The target was human ADP-ribose glycohydrolase OARD1.

Target sequence: ASSLNEDPEGSRITYVKGDLFACPKTDSLAHCISEDCRMGAGIAVLFKKKFGGVQELLNQQKKSGEVAVLKRDGRYIYYLITKKRASHKPTYENLQKSLEAMKSHCLKNGVTDLSMPRIGCGLDRLQWENVSAMIEEVFEATDIKITVYTL

Starting minibinder sequence: MVTYEDLYKRFPGMDKKEIKEMISEFKEHLDEKGITPSSPEFDKELLSFYLNMFDVEDGELTEEDKKNLELLRLFWKDNYN

Here is the predicted structure of the unmutated complex.
């Protein structure tokens, strides 16, 4: 019998406590941003410092529900666009659309491993229980492995 | 008294225009809700705005986030109270 406290129900998501940027160098990465690509604090500034490309992202002109992408060192960095302005709250609808767009890009480009934080979640934002279920559903028919990092 | 210059030093990932826009966006947000720095809801609204503005996951504030929040709180109380 499995421990109910150790692993969520045989999901494709593996949880790791630690620094997202310590993930395998071959993993593609994902996180949420707004359409204006503002990356001024938190994990977003770490993405900006590590991968640059703010103008490259702006030039893609992605809207809520879409995904912007950078290719870096043989892997992809996915910027899920879940809101119009940085100060707005993400929505489940936009997150789902962005996740579908990311899945499509992954399949087309041979991505097999994704690492991400608990995207879109916290306080008055989205609930991880719902977001994790959405991720499981979106990636259900794929062989893509997803690792979620928490501090 | 906390000024814009203090904000510019604290948020090195943002240029001066971006910081002014952040402050303007939060002011618009507070005005829409009828909230002032003296309102009992202010600290919660500031936290919520910060978490959304910077996509802070699970409300897991780093020590840097805590310092940023306190500076913003003082900035607002000093300049809009």
């Amino acid at each position: 019998a499995s421990s109910l406290n150790e692993d969520p129900e045989g999901s494709r998501i593996t949880y790791v406590k630690g620094d997202l940027f310590a993930c395998p160098k071959t993993d593609s990465l994902a996180h949420c941003i707004s359409e204006d690509c503002r990356m001024g604090a938190g994990i977003a500034v770490l993405f900006k410092k590590k991968f640059g490309g703010v103008q490259e992202l702006l030039n893609q002109q992605k809207k809520s529900g879409e995904v912007a992408v950078l290719k870096r060192d043989g892997r992809y960095i996915y910027y899920l666009i879940t809101k119009k302005r940085a100060s707005h709250k993400p929505t489940y609808e936009n997150l789902q659309k962005s996740l579908e767009a990311m899945k499509s890009h992954c399949l087309k480009n041979g991505v097999t491993d994704l690492s991400m934080p608990r995207i879109g979640c916290g306080l008055d934002r989205l609930q991880w229980e719902n977001v994790s279920a959405m991720i499981e559903e979106v990636f259900e028919a794929t062989d893509i492995k997803i690792t979620v990092y928490t501090l | 008294m906390v000024t814009y210059e203090d904000l510019y030093k604290r948020f090195p990932g943002m240029d001066k225009k971006e910081i002014k826009e952040m402050i303007s966006e939060f002011k618009e947000h507070l005005d829409e809700k009828g909230i002032t720095p003296s309102s009992p809801e202010f600290d919660k609204e500031l936290l919520s705005f910060y978490l959304n503005m910077f996509d802070v996951e699970d409300g897991e504030l780093t020590e840097e986030d805590k310092k940023n929040l306190e500076l913003l709180r003082l900035f607002w109380k000093d300049n809009y109270n």

Every structure and binding outcome described here came from computation, not measurement.

## Step 1: Glu57Asp/Glu60Tyr

Two binder loop glutamates were replaced. Neither had assignable contacts, because the starting design could not be placed reliably on the target. The edits raised predicted affinity greatly, and the variant became the current lead.

Asp57 nestled against target Pro117, Arg118 and Ile119 and hydrogen-bonded to the Gly120 backbone. Tyr60 lay against target Leu20, Ile43, Tyr149, Thr150 and Leu151, with hydrogen bonds to Asp19 and the Leu20 backbone. The shorter acid probably fitted the target loop, while tyrosine suited a largely hydrophobic patch with polar partners. Their contributions were not separated.

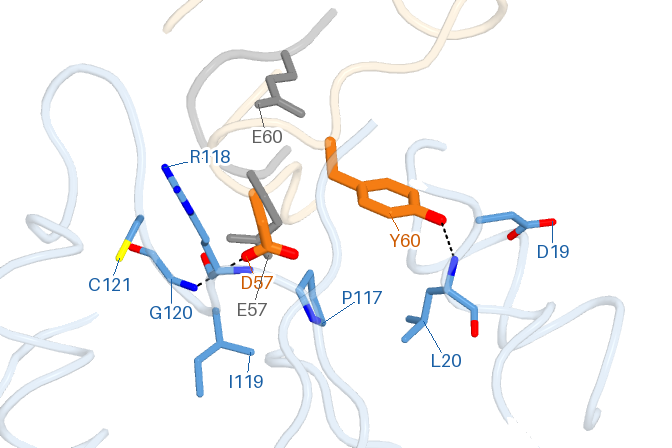
Glu57Asp/Glu60Tyr, with old side chains gray, new ones orange, and target residues including Asp19, Leu20 and Pro117 to Cys121 blue. The close-ups each come from a single predicted structure, whose polar contacts are dashed; a bond that most other predictions lack is treated as absent in the text.

## Step 2: Ser48Arg/Tyr60Val

Binder Ser48, in helix 3, had hydrogen-bonded to target Asp124, while Tyr60 covered the patch around target Leu20. This variant was dropped, as it was predicted to bind far worse.

Arg48 touched target Leu123 and formed a salt bridge with Asp124, but Val60 reached only Leu151. Losing the tyrosine's ring and hydrogen bonds was a likely cause, although the arginine could also have contributed.

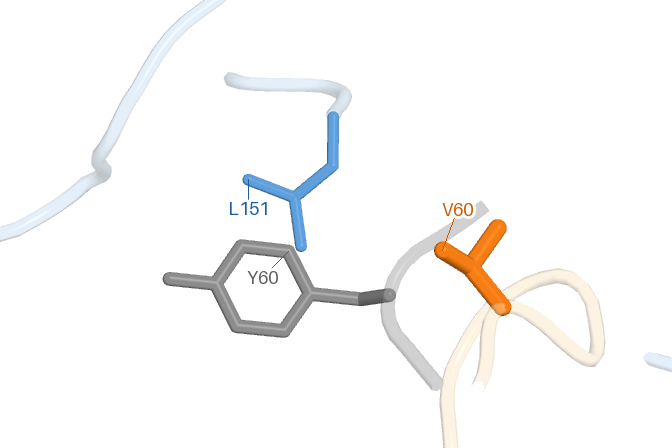
Tyr60Val beside target Leu151, with the old binder laid onto the new pose.

## Step 3: Tyr60Met

Binder Tyr60, which spanned target residues from Asp19 to Leu151, was now changed alone. The effect on predicted binding was strongly detrimental, and tyrosine stayed.

Met60 still touched target Tyr149, Thr150 and Leu151, but lacked the contacts with Asp19, Leu20 and Ile43. Binder Asp57 also lost its hold on target Pro117, Ile119 and Gly120. A flexible hydrophobic chain apparently could not replace a rigid, hydrogen-bonding ring, which may also have steadied the surrounding loop.

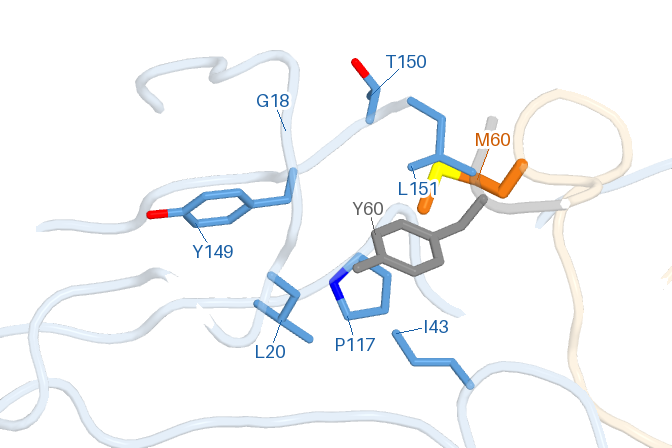
Tyr60Met among target residues including Leu20, Ile43 and Tyr149 to Leu151.

## Step 4: Met14Thr

Binder Met14, in a loop, had rested against target Gly40. The variant gave roughly the same predicted affinity and was not carried forward.

Thr14 hydrogen-bonded to the backbone of that glycine, so one modest interaction seemed to have replaced another.

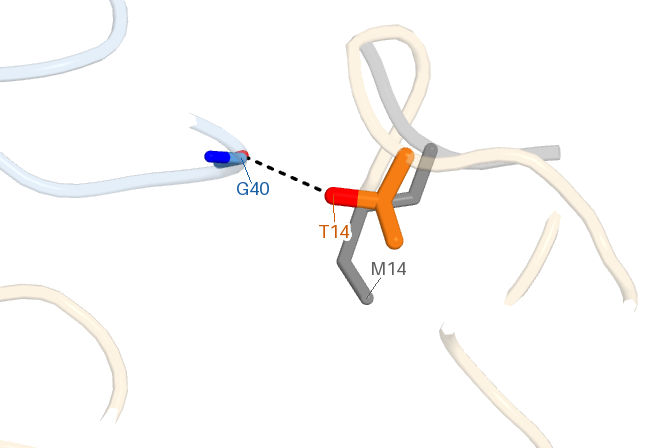
Met14Thr beside target Gly40.

## Step 5: Glu25Asp/Gly59Asp

Binder Glu25, in helix 2, had grazed target Ser87, and loop residue Gly59 had shared a backbone hydrogen bond with target Leu151. These edits lowered predicted affinity and were discarded.

Asp25 remained peripheral. Asp59 kept the backbone bond, touched target Thr150 and formed a salt bridge with Arg118, but binder Asp57 lost contact with target Pro117 and Ile119. Glycine's backbone freedom may have helped seat the loop, and a new salt bridge need not repay such a disturbance.

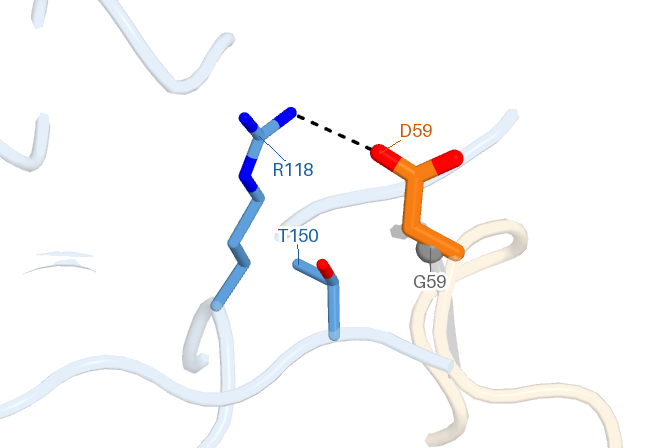
Gly59Asp with target Arg118 and Thr150.

## Step 6: Gly13Trp/Val56Trp

Both binder loop residues had made hydrogen bonds through their backbones, Gly13 to target Lys48 and Val56 to target Arg125. The variant was rejected, with far worse predicted binding.

No dependable bound arrangement emerged, so new contacts could not be assigned. Either bulky indole might have crowded a place where the binder's backbone approached the target closely.

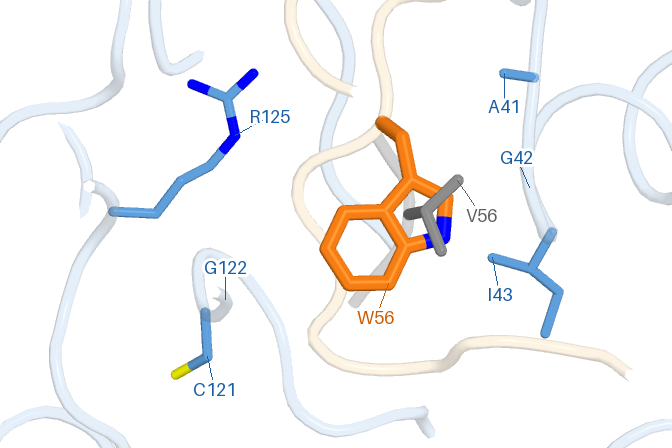
Val56Trp with target Ala41 to Ile43, Cys121, Gly122 and Arg125.

## Step 7: Trp76Phe

Binder Trp76, in helix 4, had made no lasting contact with the target. The effect on modelled binding was about neutral, and the current lead was retained.

Phe76 also stayed clear of the target, which probably explained why a smaller aromatic ring was tolerated.

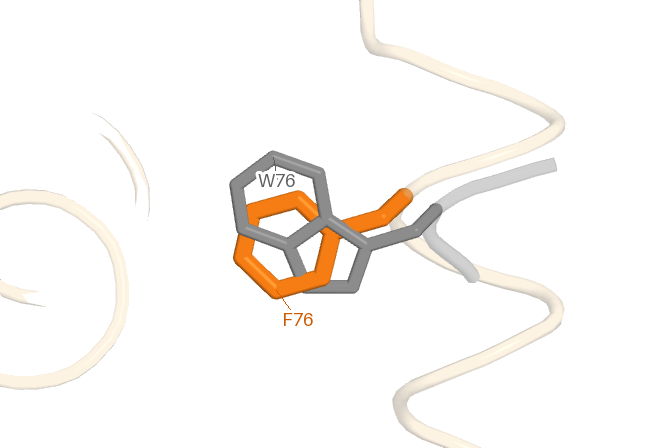
Trp76Phe, with no target residue close enough to be drawn.

## Step 8: Asp57Glu/Asp58Tyr

Binder Asp57 had fitted against target Pro117 to Gly120. Its neighbour Asp58 had touched target Arg118, Cys121 and Gly122, forming a salt bridge with Arg118 and a backbone hydrogen bond with Cys121. The variant suffered a large loss of predicted affinity and was set aside.

Glu57 touched target Arg118 and Cys121 but lacked the Gly120 hydrogen bond, while Tyr58 only brushed target Gly122. This loop seemed to favor short acids, although the cost of lengthening one could not be separated from that of removing the other.

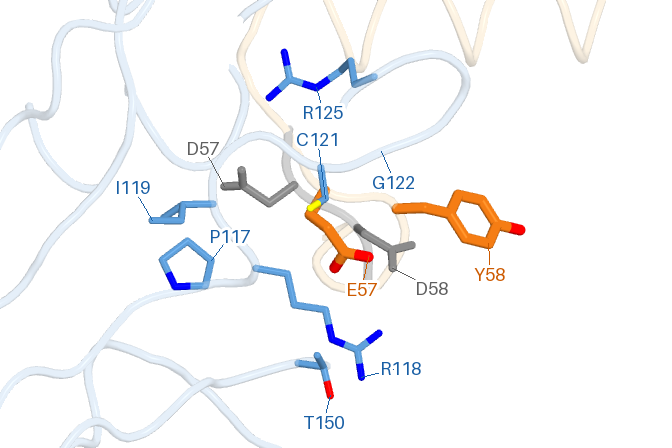
Asp57Glu/Asp58Tyr with target residues including Arg118, Cys121 and Gly122.

## Step 9: Val56Phe/Asp58Phe

Phenylalanines replaced binder Val56, whose backbone had bonded to target Arg125, and Asp58, the charge partner of target Arg118. The pair sharply lowered predicted affinity and was not kept.

The binder's placement became uncertain. Added bulk, loss of the salt bridge, or both could have been responsible.

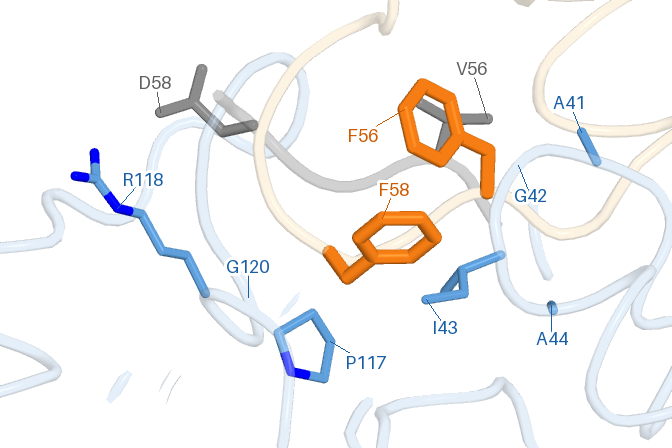
Val56Phe/Asp58Phe near target Ala41 to Ala44, Pro117, Arg118 and Gly120, with the old binder laid onto the new pose.

## Step 10: Asp58Phe/Tyr60Glu

Binder Asp58 had paired with target Arg118, and Tyr60 had occupied the patch around target Leu20 and Ile43. This variant was discarded because it was expected to bind far worse.

The model gave no trustworthy contacts. The loop still carried an acid and an aromatic ring at these positions, but in reverse order, which plausibly left each facing unsuitable chemistry.

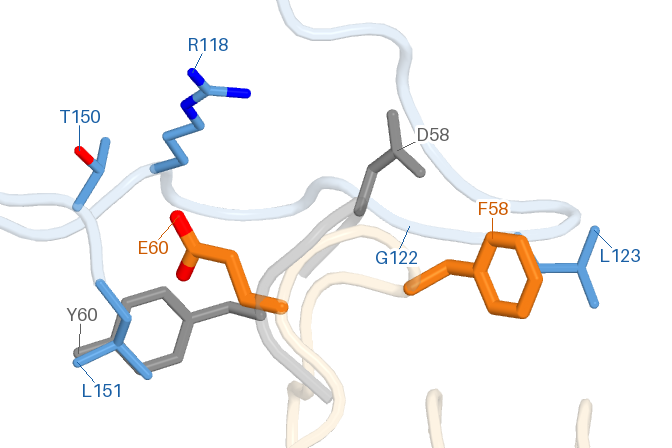
Asp58Phe/Tyr60Glu near target Arg118, Gly122, Leu123, Thr150 and Leu151, with the old binder laid onto the new pose.

## Step 11: Glu25Asp

Binder Glu25, in marginal contact with target Ser87, was now shortened alone. The effect on predicted binding was essentially neutral, and glutamate was retained.

Asp25 likewise only skimmed that serine. This result pointed to Gly59Asp as the likely source of the loss in step 5.

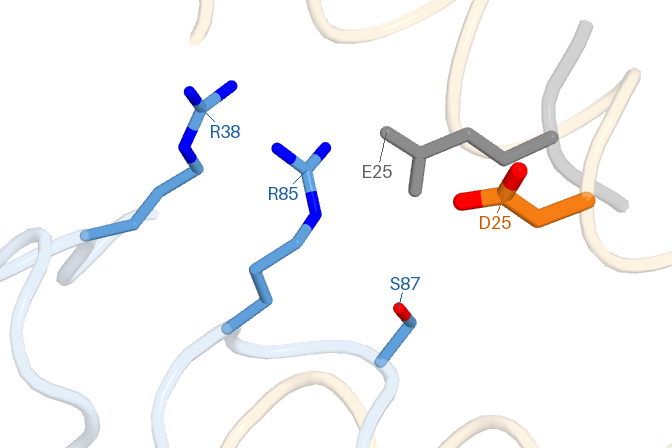
Glu25Asp with target Arg38, Arg85 and Ser87.

## Step 12: Met53Ile/Val56Tyr

Binder Met53, in helix 3, had lain against target Ala86 and Ser87, while the Val56 backbone engaged target Arg125. The variant showed a steep fall in predicted affinity, leaving the current lead in place.

No reliable complex was obtained, as with the other variants carrying an aromatic residue at binder position 56. That pattern suggested limited room, but each had a second edit, and here the branched isoleucine might have disturbed the helix.

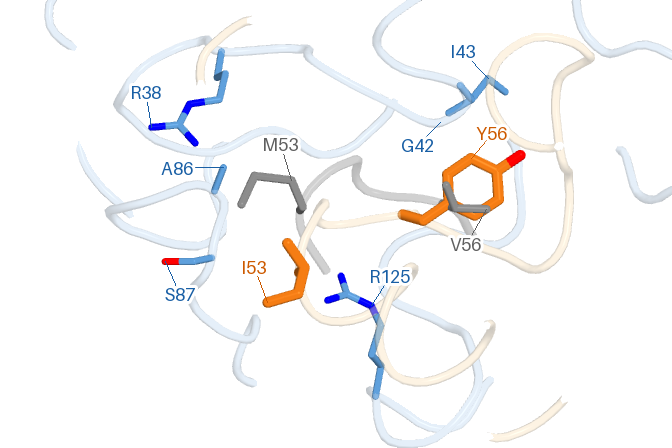
Met53Ile/Val56Tyr near target residues including Ala86, Ser87 and Arg125, with the old binder laid onto the new pose.

## Step 13: Lys44Arg

Binder Lys44, in helix 3, had scarcely reached target Leu123. The edit raised predicted affinity, and the variant became the current lead.

Arg44 settled against target Leu123 and formed a salt bridge with Asp124. Since the charge was unchanged, the gain probably came from arginine's longer reach and broad guanidinium group.

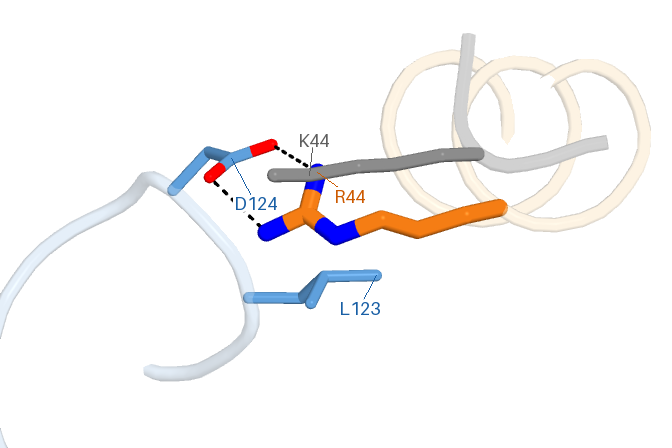
Lys44Arg with target Leu123 and Asp124.

## Step 14: Gly13Asp/Ile35Leu

In the current lead, binder loop residue Gly13 had only grazed target Lys48, and Ile35, in another loop, had no persistent target contact. The variant was kept, as it was predicted to bind better.

Asp13 contacted target Gly40, Val45 and Lys48, forming a salt bridge with the lysine. Binder Glu18 gained a salt bridge with target Arg38, while Leu35 stayed off the interface. Charge pairing by Asp13 was the likelier explanation, though neither edit was tested alone.

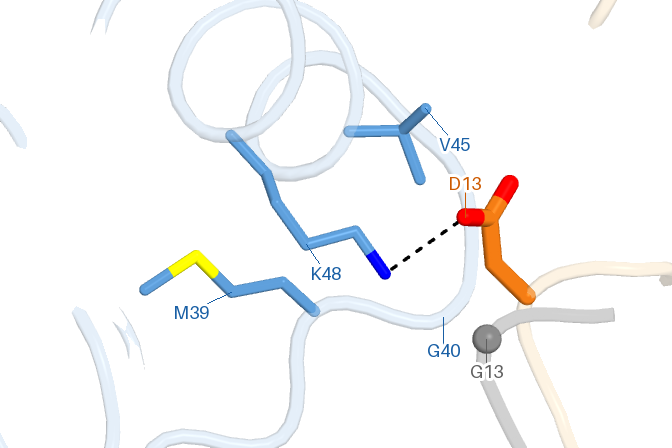
Gly13Asp with target Met39, Gly40, Val45 and Lys48.

## The resulting design

The best design carried Gly13Asp/Ile35Leu/Lys44Arg/Glu57Asp/Glu60Tyr. Its interface was confidently modelled, and its predicted binding was far better than that of the starting design.

Final sequence: MVTYEDLYKRFPDMDKKEIKEMISEFKEHLDEKGLTPSSPEFDRELLSFYLNMFDVDDGYLTEEDKKNLELLRLFWKDNYN

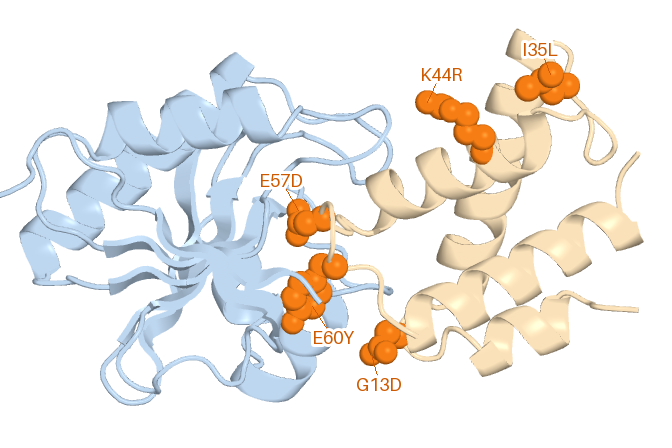
The final complex, with the target pale blue, the binder pale orange and side chains that differ from the start as orange spheres.

The predictions favored an interface centered on the binder loop from Asp55 to Tyr60. Short acids at positions 57 and 58 suited the target loop around Arg118, with a compact valine at 56 and a flexible glycine at 59 bonding through their backbones. Position 60 favored tyrosine, which combined hydrophobic packing with hydrogen bonds.

Around this center, binder Leu47 and Leu51 covered target Leu123, while Arg44 and Ser48 engaged target Asp124. Acids at binder positions 13, 18 and 55 complemented target Lys48, Arg38 and Lys83, respectively. The substitutions tried singly at binder positions 14, 25 and 76 mattered little.

The predictions argued most directly against replacing binder Tyr60. On the less certain evidence of paired edits, they also disfavored aromatic side chains at 56 or 58, a longer acid at 57 and aspartate at 59.